The surface this minibinder covers on bacterial malate dehydrogenase is built mostly from helices, with a hydrophobic patch in the middle and charged side chains and loops around the rim.

The target sequence: MLTDNSNLADAISNVTTLFRRFHYISRQLRSRHADRETIKIKDEYDVQDLLQALLRIYFDDIRREEWNPSYAGGSTRSDFLLKKEQIVLEIKKTRSSMSDKELGEQLIIDVAKYRQHPDCKMLICFVYDPEGIIGNPKGIEDDLNLLSTEQMKVLTIIEPK

The starting design, 77 residues long: SEVERRIEERLRRIRELGVDPKDYARSARGADEDSAEELIDLALDLAAEYRKAGREDDARDAAIAAVIFLFLLHLLQ

In silico complex, binder last:
Amino acid sequence: MLTDNSNLADAISNVTTLFRRFHYISRQLRSRHADRETIKIKDEYDVQDLLQALLRIYFDDIRREEWNPSYAGGSTRSDFLLKKEQIVLEIKKTRSSMSDKELGEQLIIDVAKYRQHPDCKMLICFVYDPEGIIGNPKGIEDDLNLLSTEQMKVLTIIEPK
Amino acid sequence: SEVERRIEERLRRIRELGVDPKDYARSARGADEDSAEELIDLALDLAAEYRKAGREDDARDAAIAAVIFLFLLHLLQ
Repeated sequence: MLTDNSNLADAISNVTTLFRRFHYISRQLRSRHADRETIKIKDEYDVQDLLQALLRIYFDDIRREEWNPSYAGGSTRSDFLLKKEQIVLEIKKTRSSMSDKELGEQLIIDVAKYRQHPDCKMLICFVYDPEGIIGNPKGIEDDLNLLSTEQMKVLTIIEPK
Repeated sequence: SEVERRIEERLRRIRELGVDPKDYARSARGADEDSAEELIDLALDLAAEYRKAGREDDARDAAIAAVIFLFLLHLLQ
């Protein structure tokens, strides 16, 4: 059953369903048709390409916004902006050399960056960890989710666990 | 050629199932479970045929379509 984005809660649910099921779907495709070409997920750009297509199931207006914070040099571009919903999506894929600490530091920087955004009401960070590099994903999720404020909610999703 | 004929045949079937190859994700929202299973197989076959024809961008789009249809099938179950 496909849920429409009639309100913010439905939009958040649809996005998080994509993120929480992403790995299962990718594995199912490989398992089902082993002799056929499939999409291989090597880096976070591959994750972004798949998610952009999957997000179009639910969302018509998906943007990559270039944004200039007043106090920072240069331009910042989000991975995805759901413009109507005012949700920024940031996508990361783990690599074998990444630590829990390094991931946490990167996510804190993203939170700080988007707190300055005048129109971002919610930041959802998806961390794709197919090799299980992150030792304590729930701890990182909980710590980052606590950074939510009244002005901007934060949701971090690390999958698979 | 035979490759091009097989491509056209699969595209025709995809359209018969109500899906527009110009926008797989948006046009597939109404697919039922049986159609989603057939669409997955069609998309994977189409990706293989596009690669045989040297049409790598089309092949990638078709492979992505298979992922979309698999995700939709998962939701229907």

Each round makes a few substitutions in the binder and compares the result with the running best. All structures and changes in binding here come from computation, not measurement.

## Round 1: D23Y, E37L, R51E

With D23Y, E37L and R51E, the design is predicted to bind worse than the start. Binder Arg51 forms a salt bridge with target Glu37, so a glutamate there probably turns attraction into repulsion. The other two positions have little contact to lose, though the variant cannot be placed reliably enough to rule them out.

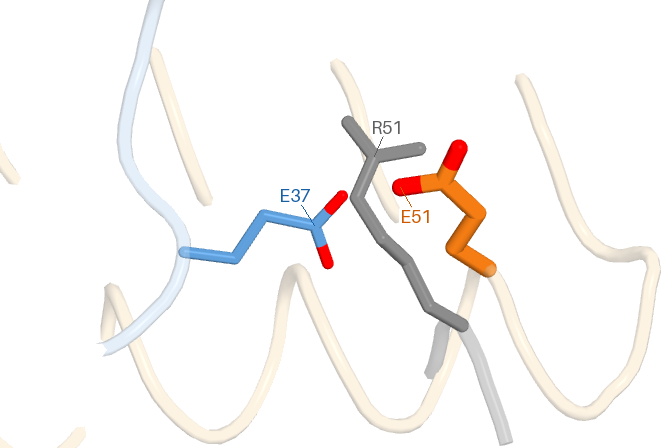
R51E beside target Glu37, with the old side chain in gray, the new one in orange and the target in blue. Here and below, any dashes link polar atoms that lie close in one sampled model; the discussion ignores those that don't recur across predictions.

## Round 2: D41F, I64Y, L75K

D41F, I64Y and L75K send computed binding sharply down. In the starting binder, Asp41 grazes target Arg32 and Arg36, Ile64 rests on target Ile39, and Leu75 meets target Leu2. Added bulk or a charge beside leucine could be responsible, but the variant has no dependable bound structure.

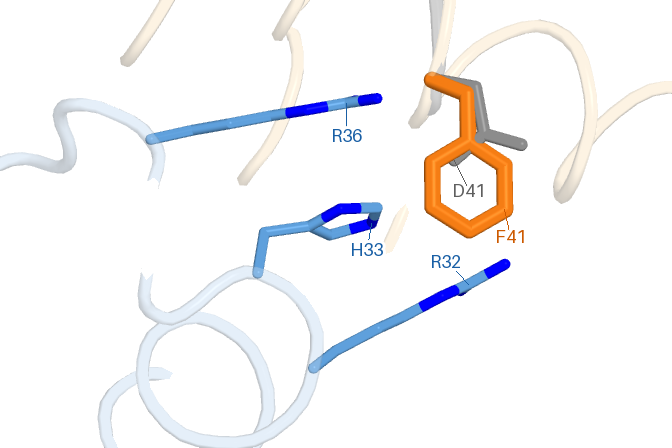
D41F laid onto the earlier pose, near target Arg32, His33 and Arg36.

## Round 3: A63V, I68Y, L75Y

The combination of A63V, I68Y and L75Y is predicted to bind far worse. The original side chains lie against target Ile39, Ile57 and Leu2, respectively. Every replacement is larger, which suggests crowding, although the new contacts are uncertain.

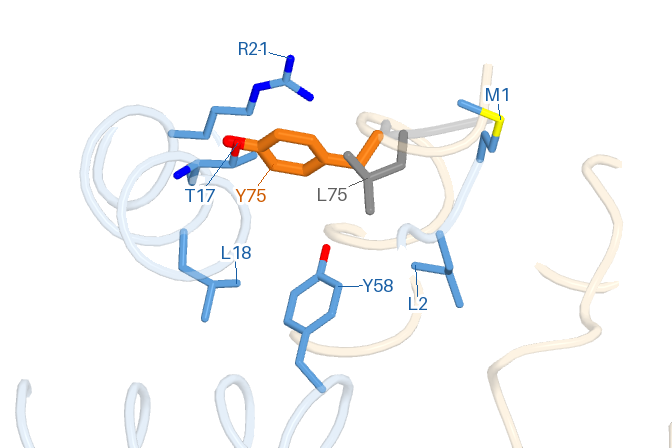
L75Y overlaid on the earlier pose, near target Leu2, Arg21 and Tyr58.

## Round 4: L44F, F71Q

Together, L44F and F71Q are predicted to diminish binding greatly. Binder Leu44 touches target Leu29 and His33, while binder Phe71 nestles among target Leu18, Arg21, Ile25, Leu54, Ile57 and Tyr58. No reliable complex emerges, but polar glutamine seems a poor substitute for a ring in such a greasy pocket.

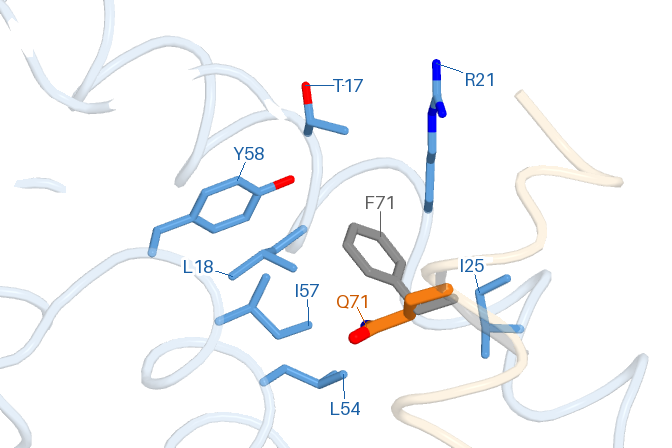
F71Q on the earlier pose, among target Leu18, Ile25, Leu54, Ile57 and Tyr58.

## Round 5: I40T, V67T

With I40T and V67T, computed binding goes up, and this variant becomes the running best. Binder position 40 leaves target Arg32 and only brushes Leu29 and His33. Binder Thr67, similar in shape to valine, keeps target Leu50 but loses Leu54, while binder Ile68 gains target Ala53. The helix may settle differently, but these contacts do not clearly explain the gain.

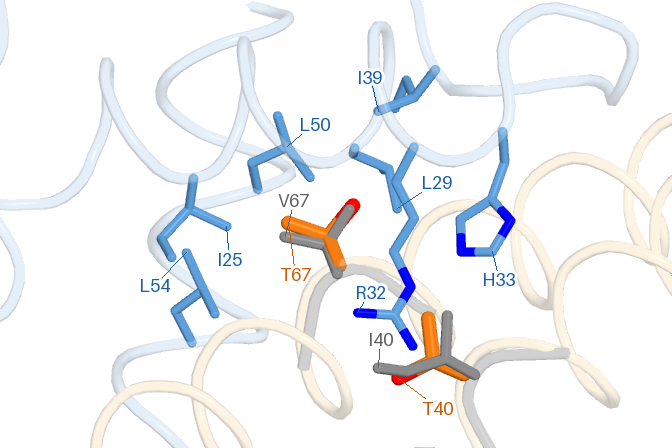
V67T and I40T with target Leu29, Arg32, His33, Leu50 and Leu54.

## Round 6: L17I, L70F

Adding L17I and L70F gives a design predicted to bind far worse. Binder Leu17 has no consistent target contact, whereas binder Leu70 sits against target Ile25, Gln28 and Leu29. Without a trustworthy placement, an effect on the binder's own fold cannot be separated from one at the interface.

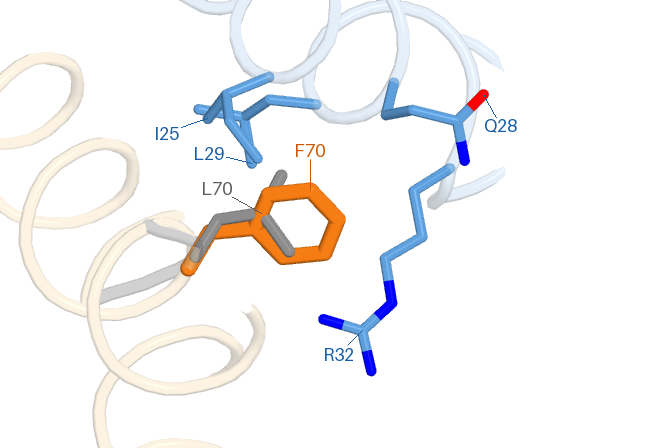
L70F with target Ile25, Gln28, Leu29 and Arg32.

## Round 7: A25L, E37R, I64V

After A25L, E37R and I64V, computed binding drops steeply. In the running best, Ala25 tucks against target Arg56 and Ile57, Glu37 pairs with target Arg32, and Ile64 touches target Ile39 and Leu50. The new arrangement is unresolved, leaving crowding, charge repulsion and lost packing as possible causes.

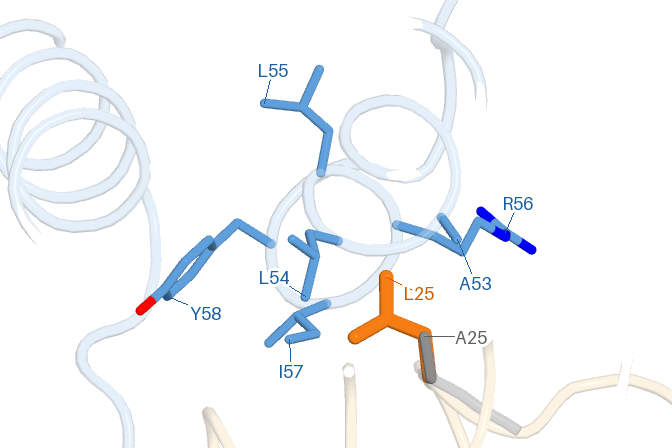
A25L superimposed on the earlier pose, beside target Arg56 and Ile57.

## Round 8: L44K, R60T

L44K and R60T are predicted to diminish binding severely. Binder Arg60 forms salt bridges with target Asp46 and Asp49, which short, neutral threonine cannot reproduce. Lysine would also put a positive charge where binder Leu44 meets target Leu29, His33 and Arg36. Either could matter, and the variant's position on the target is unclear.

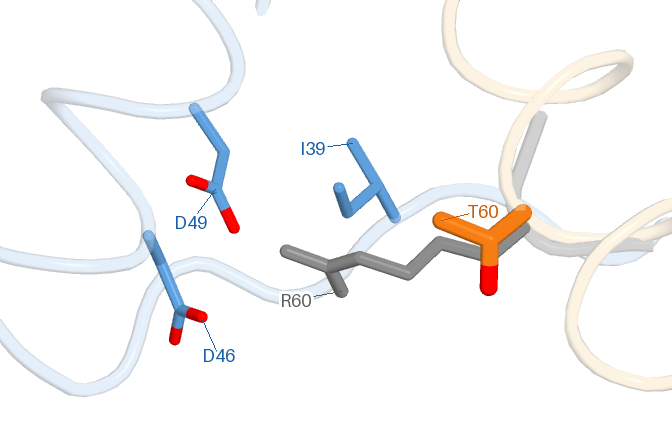
R60T laid onto the earlier pose, with target Ile39, Asp46 and Asp49.

## Round 9: E37Q, A47R

The variant carrying E37Q and A47R is predicted to bind worse. Binder Arg47 reaches beyond the old alanine to hydrogen-bond with the backbone of target Thr38, but binder Gln37 gives up the salt bridge to target Arg32. Binder Arg60 and Ile64 also lose target Ile39, and binder Leu44 loses target Arg36. These losses apparently outweigh the new bond.

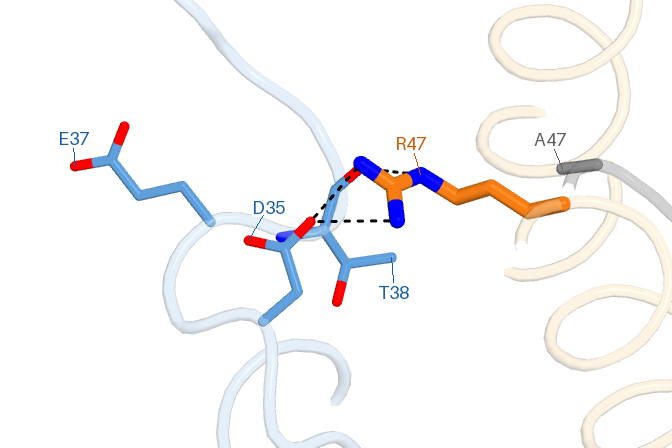
A47R near target Asp35, Glu37 and Thr38.

## Round 10: R26K, R29W, I64F

R26K, R29W and I64F take computed binding far down. Binder Arg26 pairs with target Asp60, and binder Arg29 hydrogen-bonds to the backbone of target Ile57. Tryptophan may not reproduce that bond, and a ring at binder position 64 may crowd target Ile39 and Leu50, but the modelled complex is too uncertain to tell.

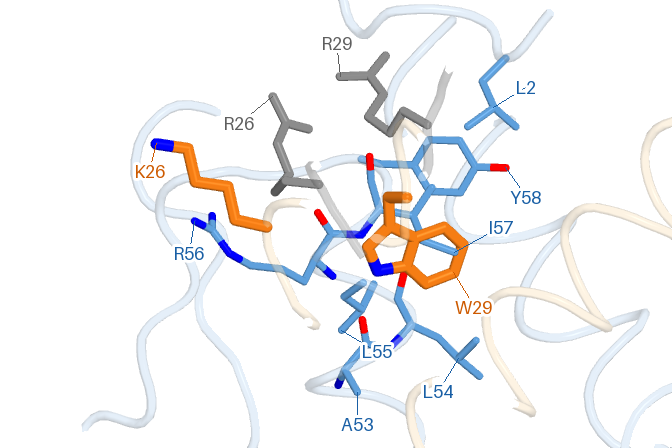
R29W and R26K overlaid on the earlier pose, near target Leu2, Arg56 and Ile57.

## Round 11: A36L, T40I, L70F

Together, A36L, T40I and L70F are predicted to boost binding greatly, and all are carried forward. Binder Phe70 keeps leucine's contacts with target Ile25, Gln28 and Leu29 and adds Arg32. The binder's restored Ile40 leans on target His33, while its Leu36 makes no lasting target contact. Some packing is lost elsewhere, including binder Leu44 against target Leu29.

L70F also appeared in round 6, with the opposite outcome, so the accompanying substitutions matter and the ring cannot take sole credit.

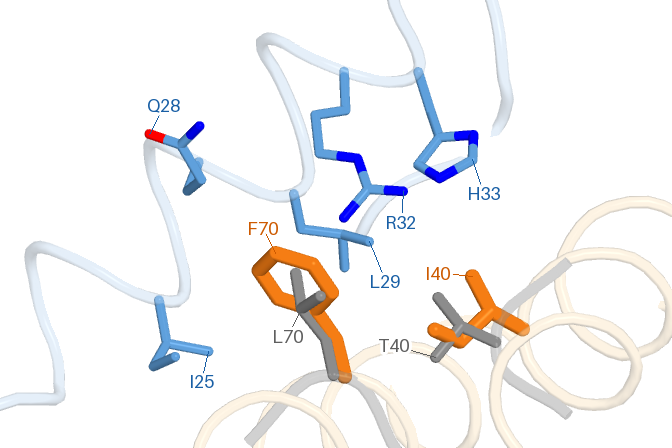
L70F and T40I with target Ile25, Gln28, Leu29, Arg32 and His33.

## Round 12: A25P, R29F

With A25P and R29F, the design is predicted to bind far worse than the new running best. Phenylalanine can replace neither binder Arg29's salt bridge to target Asp4 nor its hydrogen bond to target Ile57. Proline may distort the helix where binder Ala25 meets target Arg56 and Ile57. There is no convincing bound structure to check either idea.

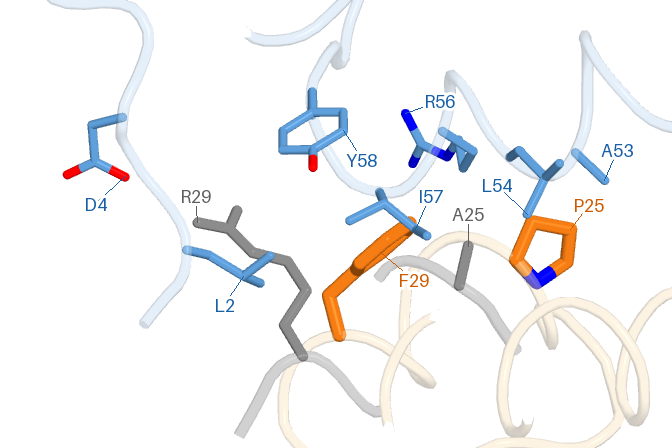
R29F and A25P on the earlier pose, near target Asp4, Arg56 and Ile57.

## Round 13: R29T, L44V

R29T and L44V lower computed binding by a wide margin. Binder Thr29 only skims target Leu2 and Ile57, without arginine's salt bridge or hydrogen bond. Binder Val44 holds target His33 and Arg36 but loses Thr38, and binder Asp41 loses its bonds to target Arg36. Reach seems to matter at one or both positions.

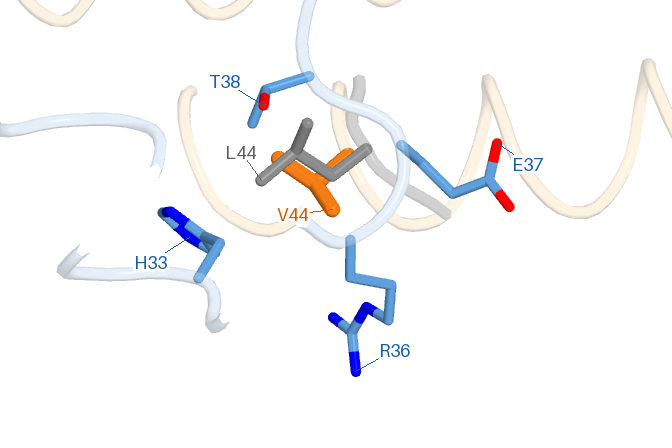
L44V with target His33, Arg36, Glu37 and Thr38.

## Round 14: D45Q, I64Y, H74Q

The set D45Q, I64Y and H74Q is predicted to diminish binding. Binder Tyr64 adds target Asp49 and Ala53 to isoleucine's contacts. However, binder Gln45 loses the salt bridge to target Arg36, binder Gln74 loses the hydrogen bond to target Arg21, and binder Arg60 parts from target Asp46. Extra packing seemingly fails to repay the polar losses.

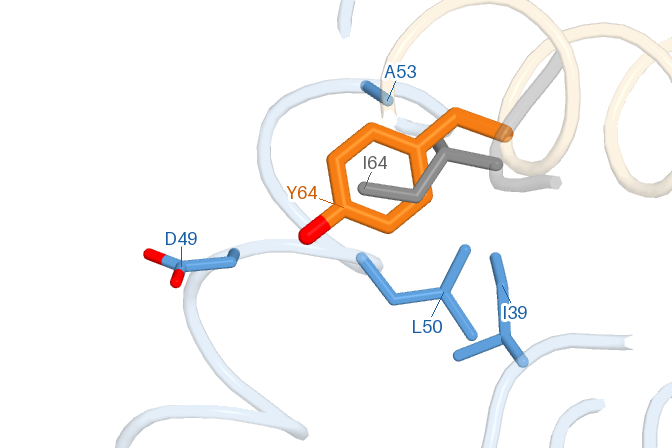
I64Y among target Ile39, Asp49, Leu50 and Ala53.

## Round 15: I64L, L75V

Following I64L and L75V, computed binding goes down sharply. Binder Leu64 retains target Ile39 and Leu50, while binder position 75 shifts from light contact with target Met1, Leu2 and Tyr58 onto Arg21 and Ile25. Next door, binder His74 loses its hydrogen bond to target Arg21 and its contact with Tyr24, suggesting that even conservative swaps can unsettle this helix end.

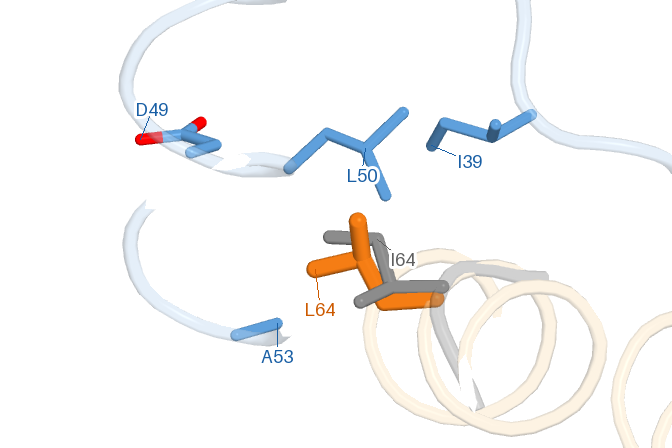
I64L among target Ile39, Asp49, Leu50 and Ala53.

## Round 16: D23E, F70A

The design with D23E and F70A is predicted to bind far worse. Binder Glu23 preserves the salt bridge to target Arg56, but binder Ala70 keeps only target Leu29, losing Ile25, Gln28 and Arg32. The missing ring is the likelier cause, though binder Arg26 and Asp41 also lose hydrogen bonds to the target.

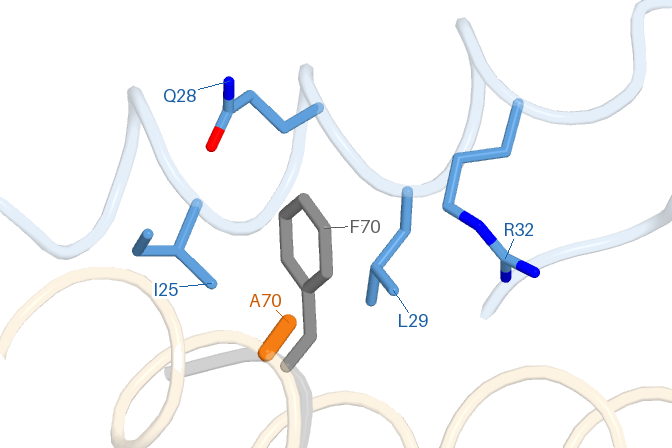
F70A with target Ile25, Gln28, Leu29 and Arg32.

## What this target wants

The best design overall comes from round 11. It differs from the start by A36L, V67T and L70F and is predicted to bind far better, with a confidently modelled interface.

Its sequence: SEVERRIEERLRRIRELGVDPKDYARSARGADEDSLEELIDLALDLAAEYRKAGREDDARDAAIAATIFFFLLHLLQ

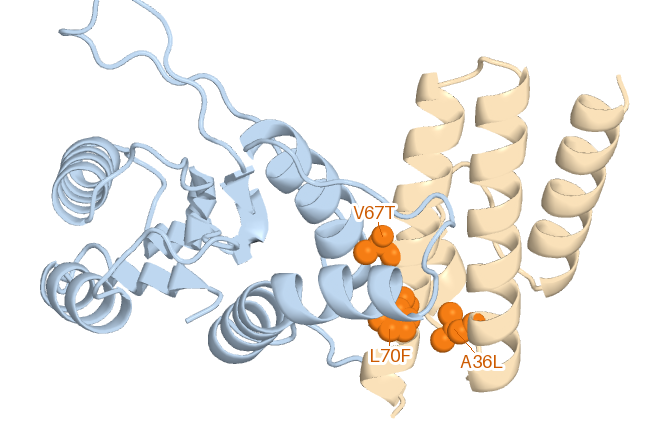
The final complex, with the target in pale blue, the binder in pale orange and side chains that differ from the start as orange spheres.

The predictions favor a largely hydrophobic binder helix across the target's central patch. On the binder, that means phenylalanines at 70 and 71, isoleucines at 64 and 68, and compact Ala63 and Thr67. On the neighboring binder helix, Ile40 and Leu44 cover target His33.

Around the rim, they favor complementary polar groups: binder arginines at 26, 29, 51 and 60 facing target Asp60, Asp4, Glu37 and the Asp46/Asp49 pair, respectively. Binder Asp41 and Asp45 answer target Arg36, and binder His74 hydrogen-bonds to target Arg21.

Because substitutions always came in groups, each preference is an inference. Still, the predictions argue against neutralizing or reversing those paired charges, removing either phenylalanine ring, or adding bulk at binder positions 25, 63, 64 and 68. Above all, they favor keeping the rim's salt bridges and hydrogen bonds over trading them for extra packing.